# Fitting a nanobody to an archaeal plasmid stabilization system protein

A binder for this site had to reconcile oily and charged chemistry within a small area. The target, an archaeal plasmid stabilization system protein, presented strand residue F7 and helical residues L17, F28, M35 and I39 among lysines, arginines and the acids E3 and E40. All structures here were built by a model, and the effects on binding were predicted from them rather than measured.

Target sequence: MTEAYAFEVKKTLKQKLRRIRKKDTPFFEAVKRKMAQVIEHPTHYKPLRSNLKGVRRVHVKSSFVLLFTVDEVERVVSFVDLNHHDVVYKK

Starting nanobody: QVQLAESGGGLVQPGGSLRLSCSASGGISRFLIMGWYRQAPGKQRELVASITMYGRGTTNYADSVKGRFTISRDNVEKRVYLEMNNLKPEDTAVYYCNANDPYGDYWGQGTQVTVSS

Residues were numbered sequentially along each chain, not by an antibody scheme. In the starting design, binder L32 and I33 in CDR1 lay against target F7 and I39, CDR2 approached target E40, and CDR3 reached target L17 and R18. Each mutant was made from, and compared with, the best design so far, called the reference.

## The CDR2 loop and the CDR3 tip

T58->I, in CDR2, outperformed the starting design in silico and became the reference. Threonine had packed against target E3 and A4 and hydrogen-bonded to E40. Isoleucine gave up that bond but touched all three, while the backbones of binder R56 and G57 gained hydrogen bonds to E40. The nonpolar side chain may have helped seat the loop around the carboxylate.

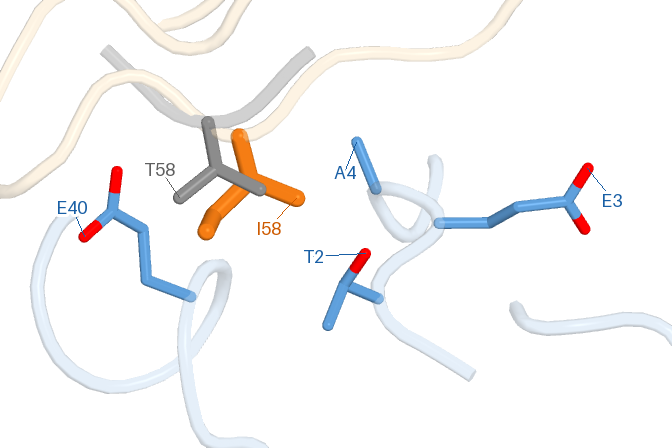
T58->I near target T2, E3, A4 and E40, with the old side chain gray, the new one orange and target residues blue. In every panel, a dashed line is a polar contact in that particular model; the text follows the consensus of the predictions, so the two can differ.

R56->L, also in CDR2, matched the reference in silico and was not kept. Both residues bonded to target E40 through the backbone, which suggested that arginine's charge contributed little.

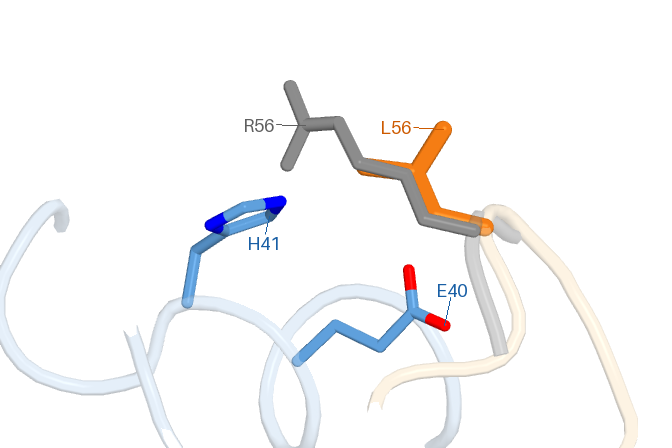
R56->L beside target E40 and H41.

Y103->K, in CDR3, underperformed severely in silico. Tyrosine had packed against target L17, R18 and F28 and made hydrogen bonds involving K14 and L17. The mutant could not be placed reliably, plausibly because it brought a positive charge toward target K14, R18 and R21.

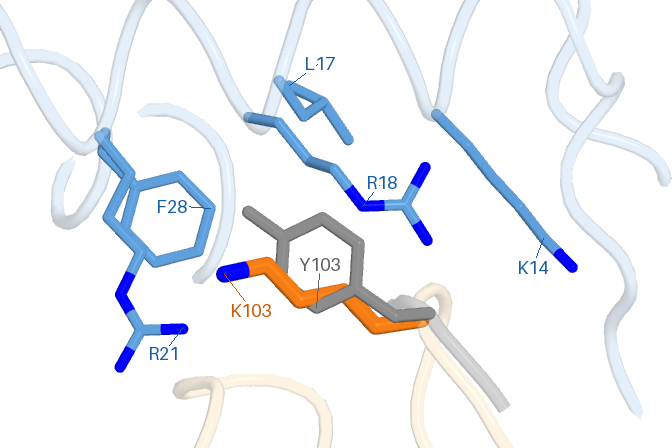
Y103->K laid onto the reference pose, with target K14, L17, R18, R21 and F28.

Back in CDR2, G55->S underperformed in silico. Serine, like glycine, only grazed target E40. Binder Y54 gained contact with target R33, but R56 and G57 both lost their backbone bonds to E40. Glycine can adopt backbone angles that strain other residues, and the loop may have depended on that freedom.

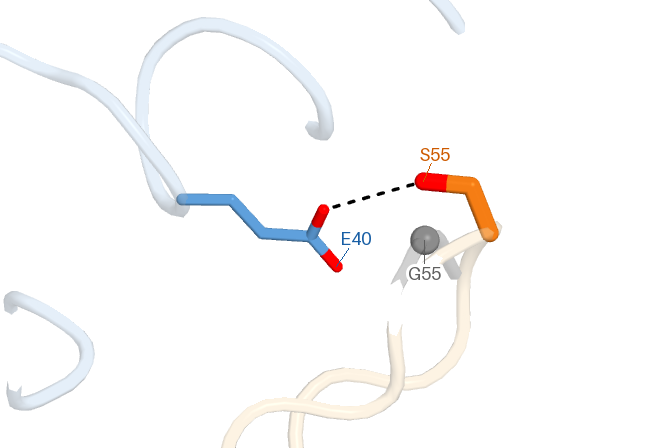
G55->S near target E40.

## The CDR1 and CDR2 contacts and the CDR3 flank

The CDR2 substitution T52->R underperformed the reference by a wide margin in silico. Threonine had both packed against target E40 and hydrogen-bonded to it, whereas the arginine mutant yielded no dependable complex. Although the charges were complementary, the long side chain probably lacked room.

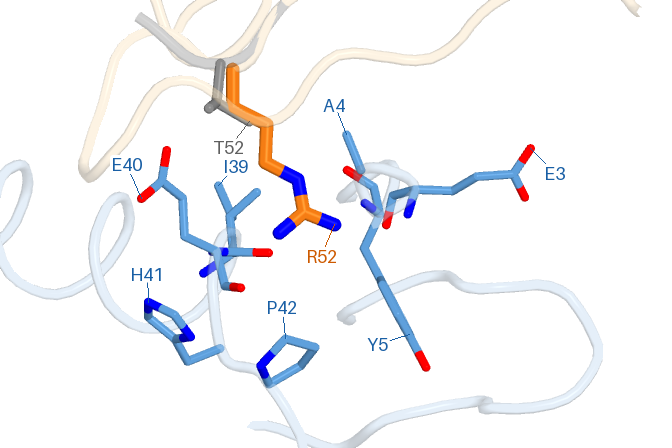
T52->R overlaid on the reference pose, near target E3, A4, Y5 and I39 through P42.

With I33->W in CDR1, the design underperformed heavily in silico. Isoleucine had rested on target F7 and I39, and no convincing arrangement emerged with tryptophan. The indole was suitably hydrophobic but likely too large.

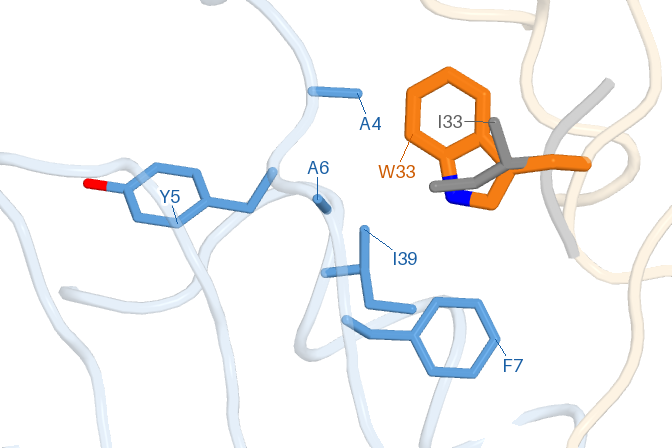
I33->W with target A4, Y5, A6, F7 and I39.

D105->Q, in CDR3, outperformed the reference in silico and was carried forward alongside I58. The substitution removed a negative charge, but neither residue touched the target consistently, so the contacts did not explain the gain.

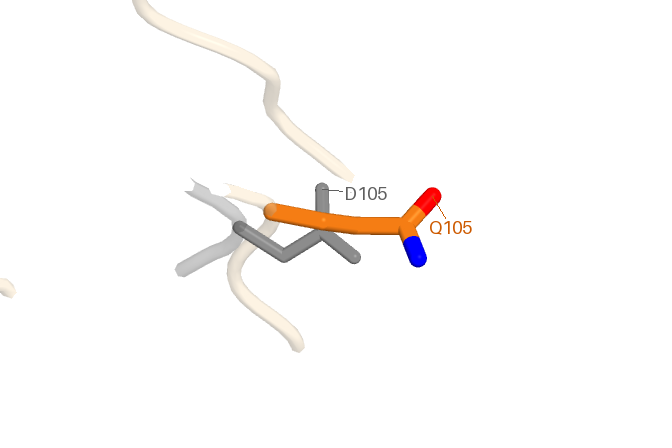
D105->Q, with no target residue close enough to be drawn.

G55->T underperformed the updated reference in silico. Unlike glycine, threonine packed against target E40 and hydrogen-bonded to it, and binder Y54 again reached target R33. However, binder G57 lost its bond to E40, and binder L32 lost contact with target I39. Both serine and threonine thus disturbed the G57 bond, suggesting that loop shape mattered more than an added hydroxyl.

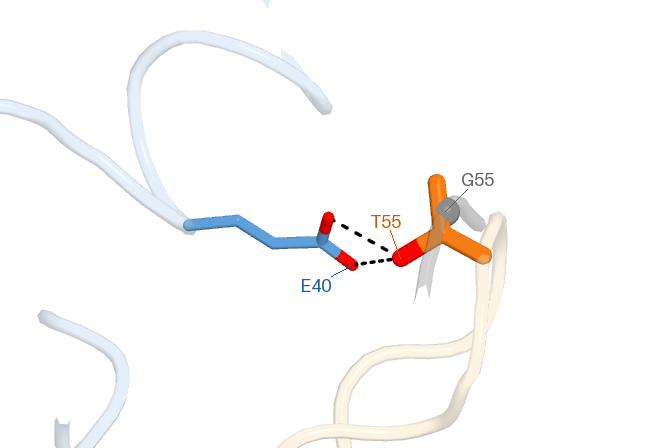
G55->T beside target E40.

I33->Y underperformed greatly in silico. In place of isoleucine's packing on target F7 and I39, the model found no trustworthy binding mode. As with tryptophan, an aromatic ring seemed to exceed the available space.

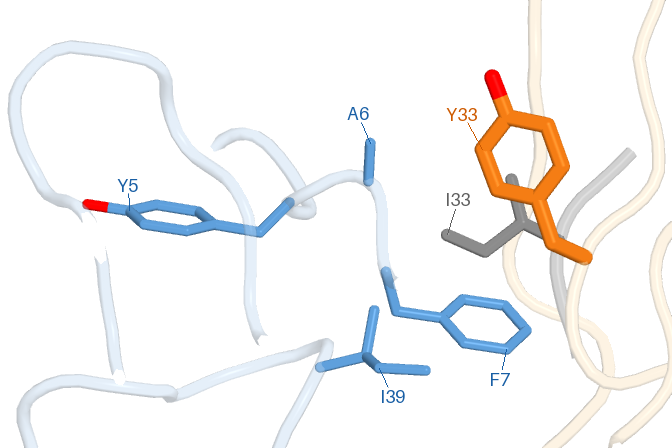
I33->Y with target Y5, A6, F7 and I39.

At the neighboring CDR1 position, L32->Q underperformed sharply in silico. Leucine had bridged strand and helix by touching target F7, K32, M35 and I39, while the mutant's placement was uncertain. Glutamine is not much larger, so the likelier problem was burying a polar amide against a mostly nonpolar surface.

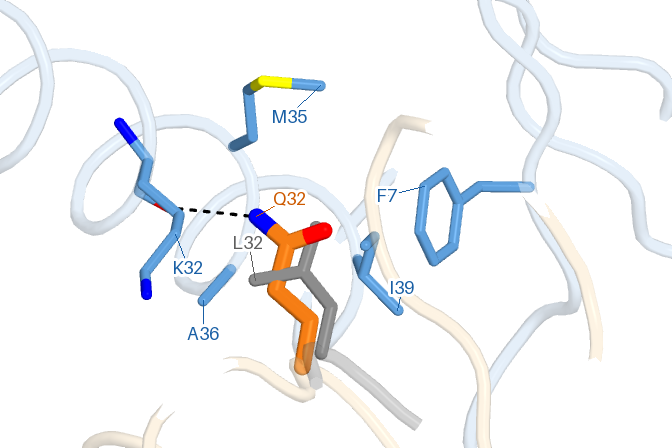
L32->Q among target F7, K32, M35, A36 and I39.

## Around E40 and the target's N terminus

T59->V, in CDR2, performed on a par with the reference in silico and was set aside. Both residues only brushed target T2, E3 and A4, so exchanging a hydroxyl for a methyl group apparently mattered little.

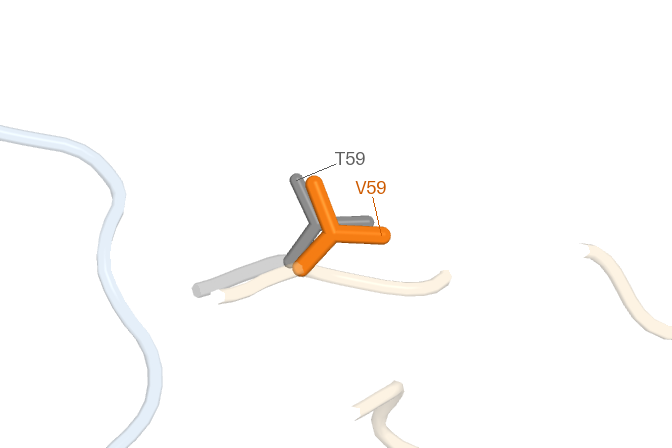
T59->V, with no target residue near enough to be shown.

T52->P underperformed drastically in silico. Proline lacked threonine's hydrogen bond and scarcely reached target E40. Binder Y54 picked up target R33, but binder L32 lost target M35 and I39, and binder I33 also lost I39. Together with the arginine result, this suggested that a compact hydrogen-bonding residue at position 52 helped hold CDR1 against the target as well.

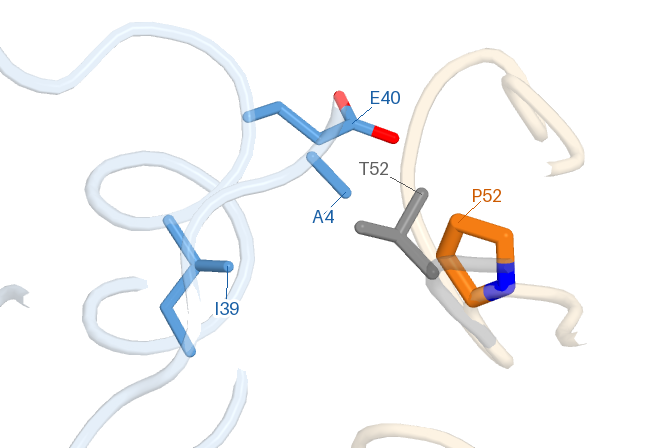
T52->P near target A4, I39 and E40.

## The basic helix and the neighboring surface

In CDR3, Y103->G ran level with the reference in silico and was not adopted. Tyrosine's packing on target L17, R18 and F28 and its backbone bond to K14 gave way to faint contact with K14 and R18. Meanwhile, binder L32 gained target A36, and binder T59 formed a backbone-to-backbone bond with target A4. These gains may have offset the loss. The ring appeared dispensable, which pointed to charge, rather than lost packing, as lysine's problem.

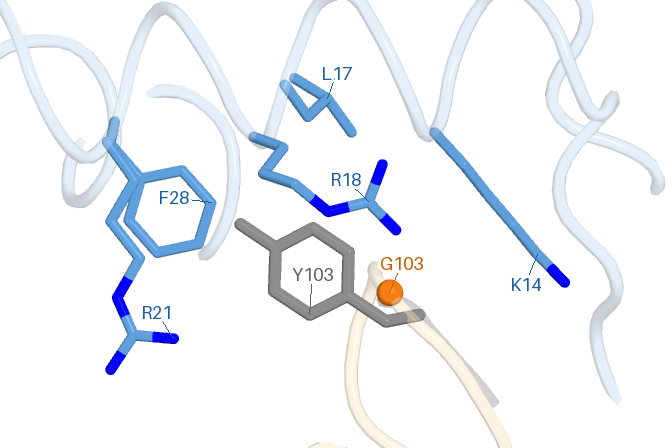
Y103->G with target K14, L17, R18, R21 and F28.

The CDR2 substitution G57->S underperformed in silico. Glycine's backbone had bonded to target E40, whereas serine made no lasting contact, and the bond from binder R56 vanished too. New packing of binder L32 on target A36 and binder Y54 on target R33 did not compensate. As at position 55, a side chain probably distorted the loop.

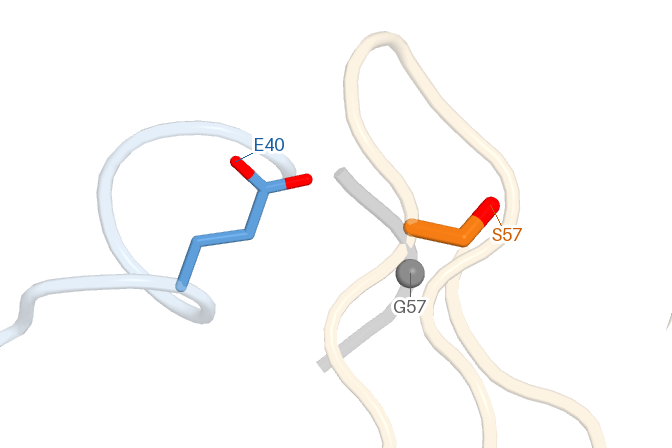
G57->S beside target E40.

Y103->V outperformed the reference in silico and joined I58 and Q105 in the new reference. Valine kept tyrosine's packing on target L17 and R18, and its backbone bonded to R18 instead of K14. It no longer touched target F28, but binder P102 took up that contact, and binder L32 gained target A36. A small, uncharged side chain may have allowed closer seating while preserving packing that glycine could not supply.

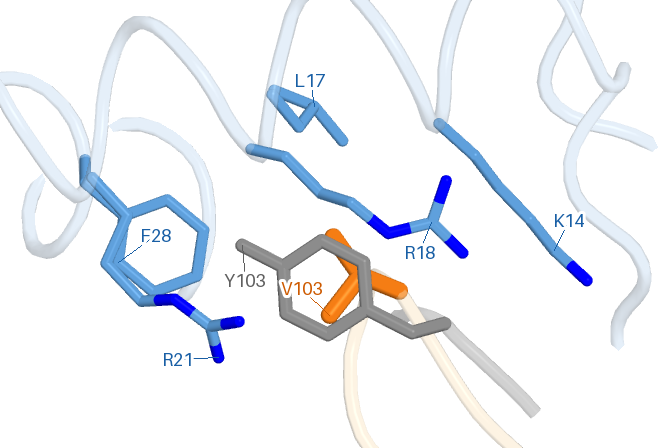
Y103->V with target K14, L17, R18, R21 and F28.

In CDR1, I33->V was roughly equal to the reference in silico, so isoleucine stayed. Valine held target F7 but lost I39, while binder I58 gained contact with target T2. The position seemed to tolerate a slightly smaller aliphatic residue far more readily than a ring.

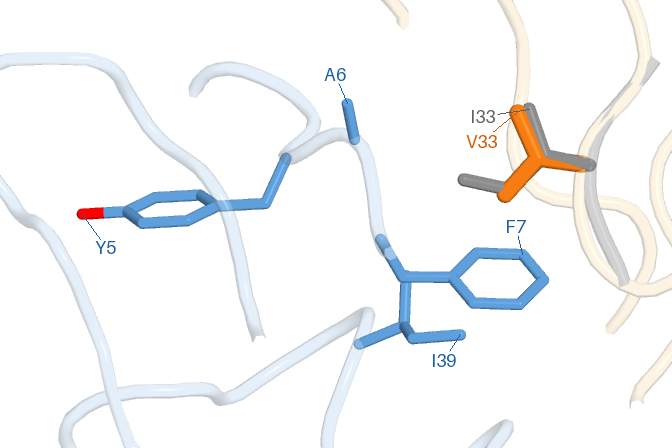
I33->V with target Y5, A6, F7 and I39.

## The assembled interface

The best design overall, T58->I/Y103->V/D105->Q, far outperformed the starting nanobody in silico, and its interface was predicted with confidence.

Final nanobody: QVQLAESGGGLVQPGGSLRLSCSASGGISRFLIMGWYRQAPGKQRELVASITMYGRGITNYADSVKGRFTISRDNVEKRVYLEMNNLKPEDTAVYYCNANDPVGQYWGQGTQVTVSS

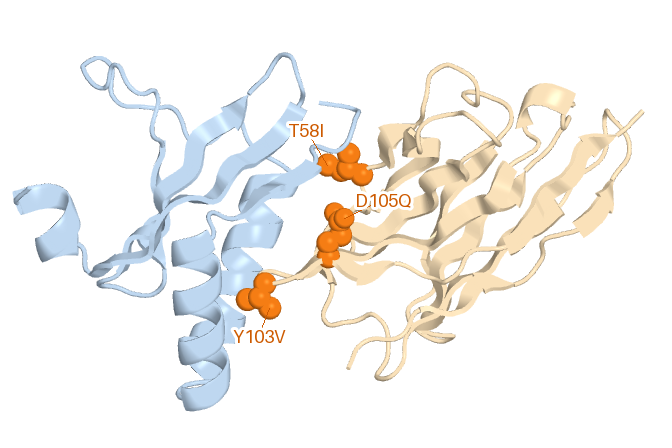
The final complex, with the target pale blue, the binder pale orange and side chains that differ from the start as orange spheres.

The predictions favored an aliphatic core in CDR1, with binder L32 spanning target F7, K32, M35, A36 and I39, and isoleucine or valine at position 33. Around target E40, they favored T52 as a compact hydrogen-bonding partner, glycines at 55 and 57, backbone bonds from 56 and 57, and a nonpolar I58. In CDR3, small, hydrophobic V103 was preferred against target L17 and R18, and glutamine was preferred to aspartate at 105 for reasons that remained unclear.

Binder N100 on target F7, binder P102 on target F28, K32 and M35, and a salt bridge from framework K66 to target E3 also supported the modeled interface, although these positions were never varied. The computed results argued against aromatic bulk at 33, a polar amide at 32, arginine or proline at 52, replacing either glycine at 55 or 57, and a positive charge at 103 facing the target's basic helix.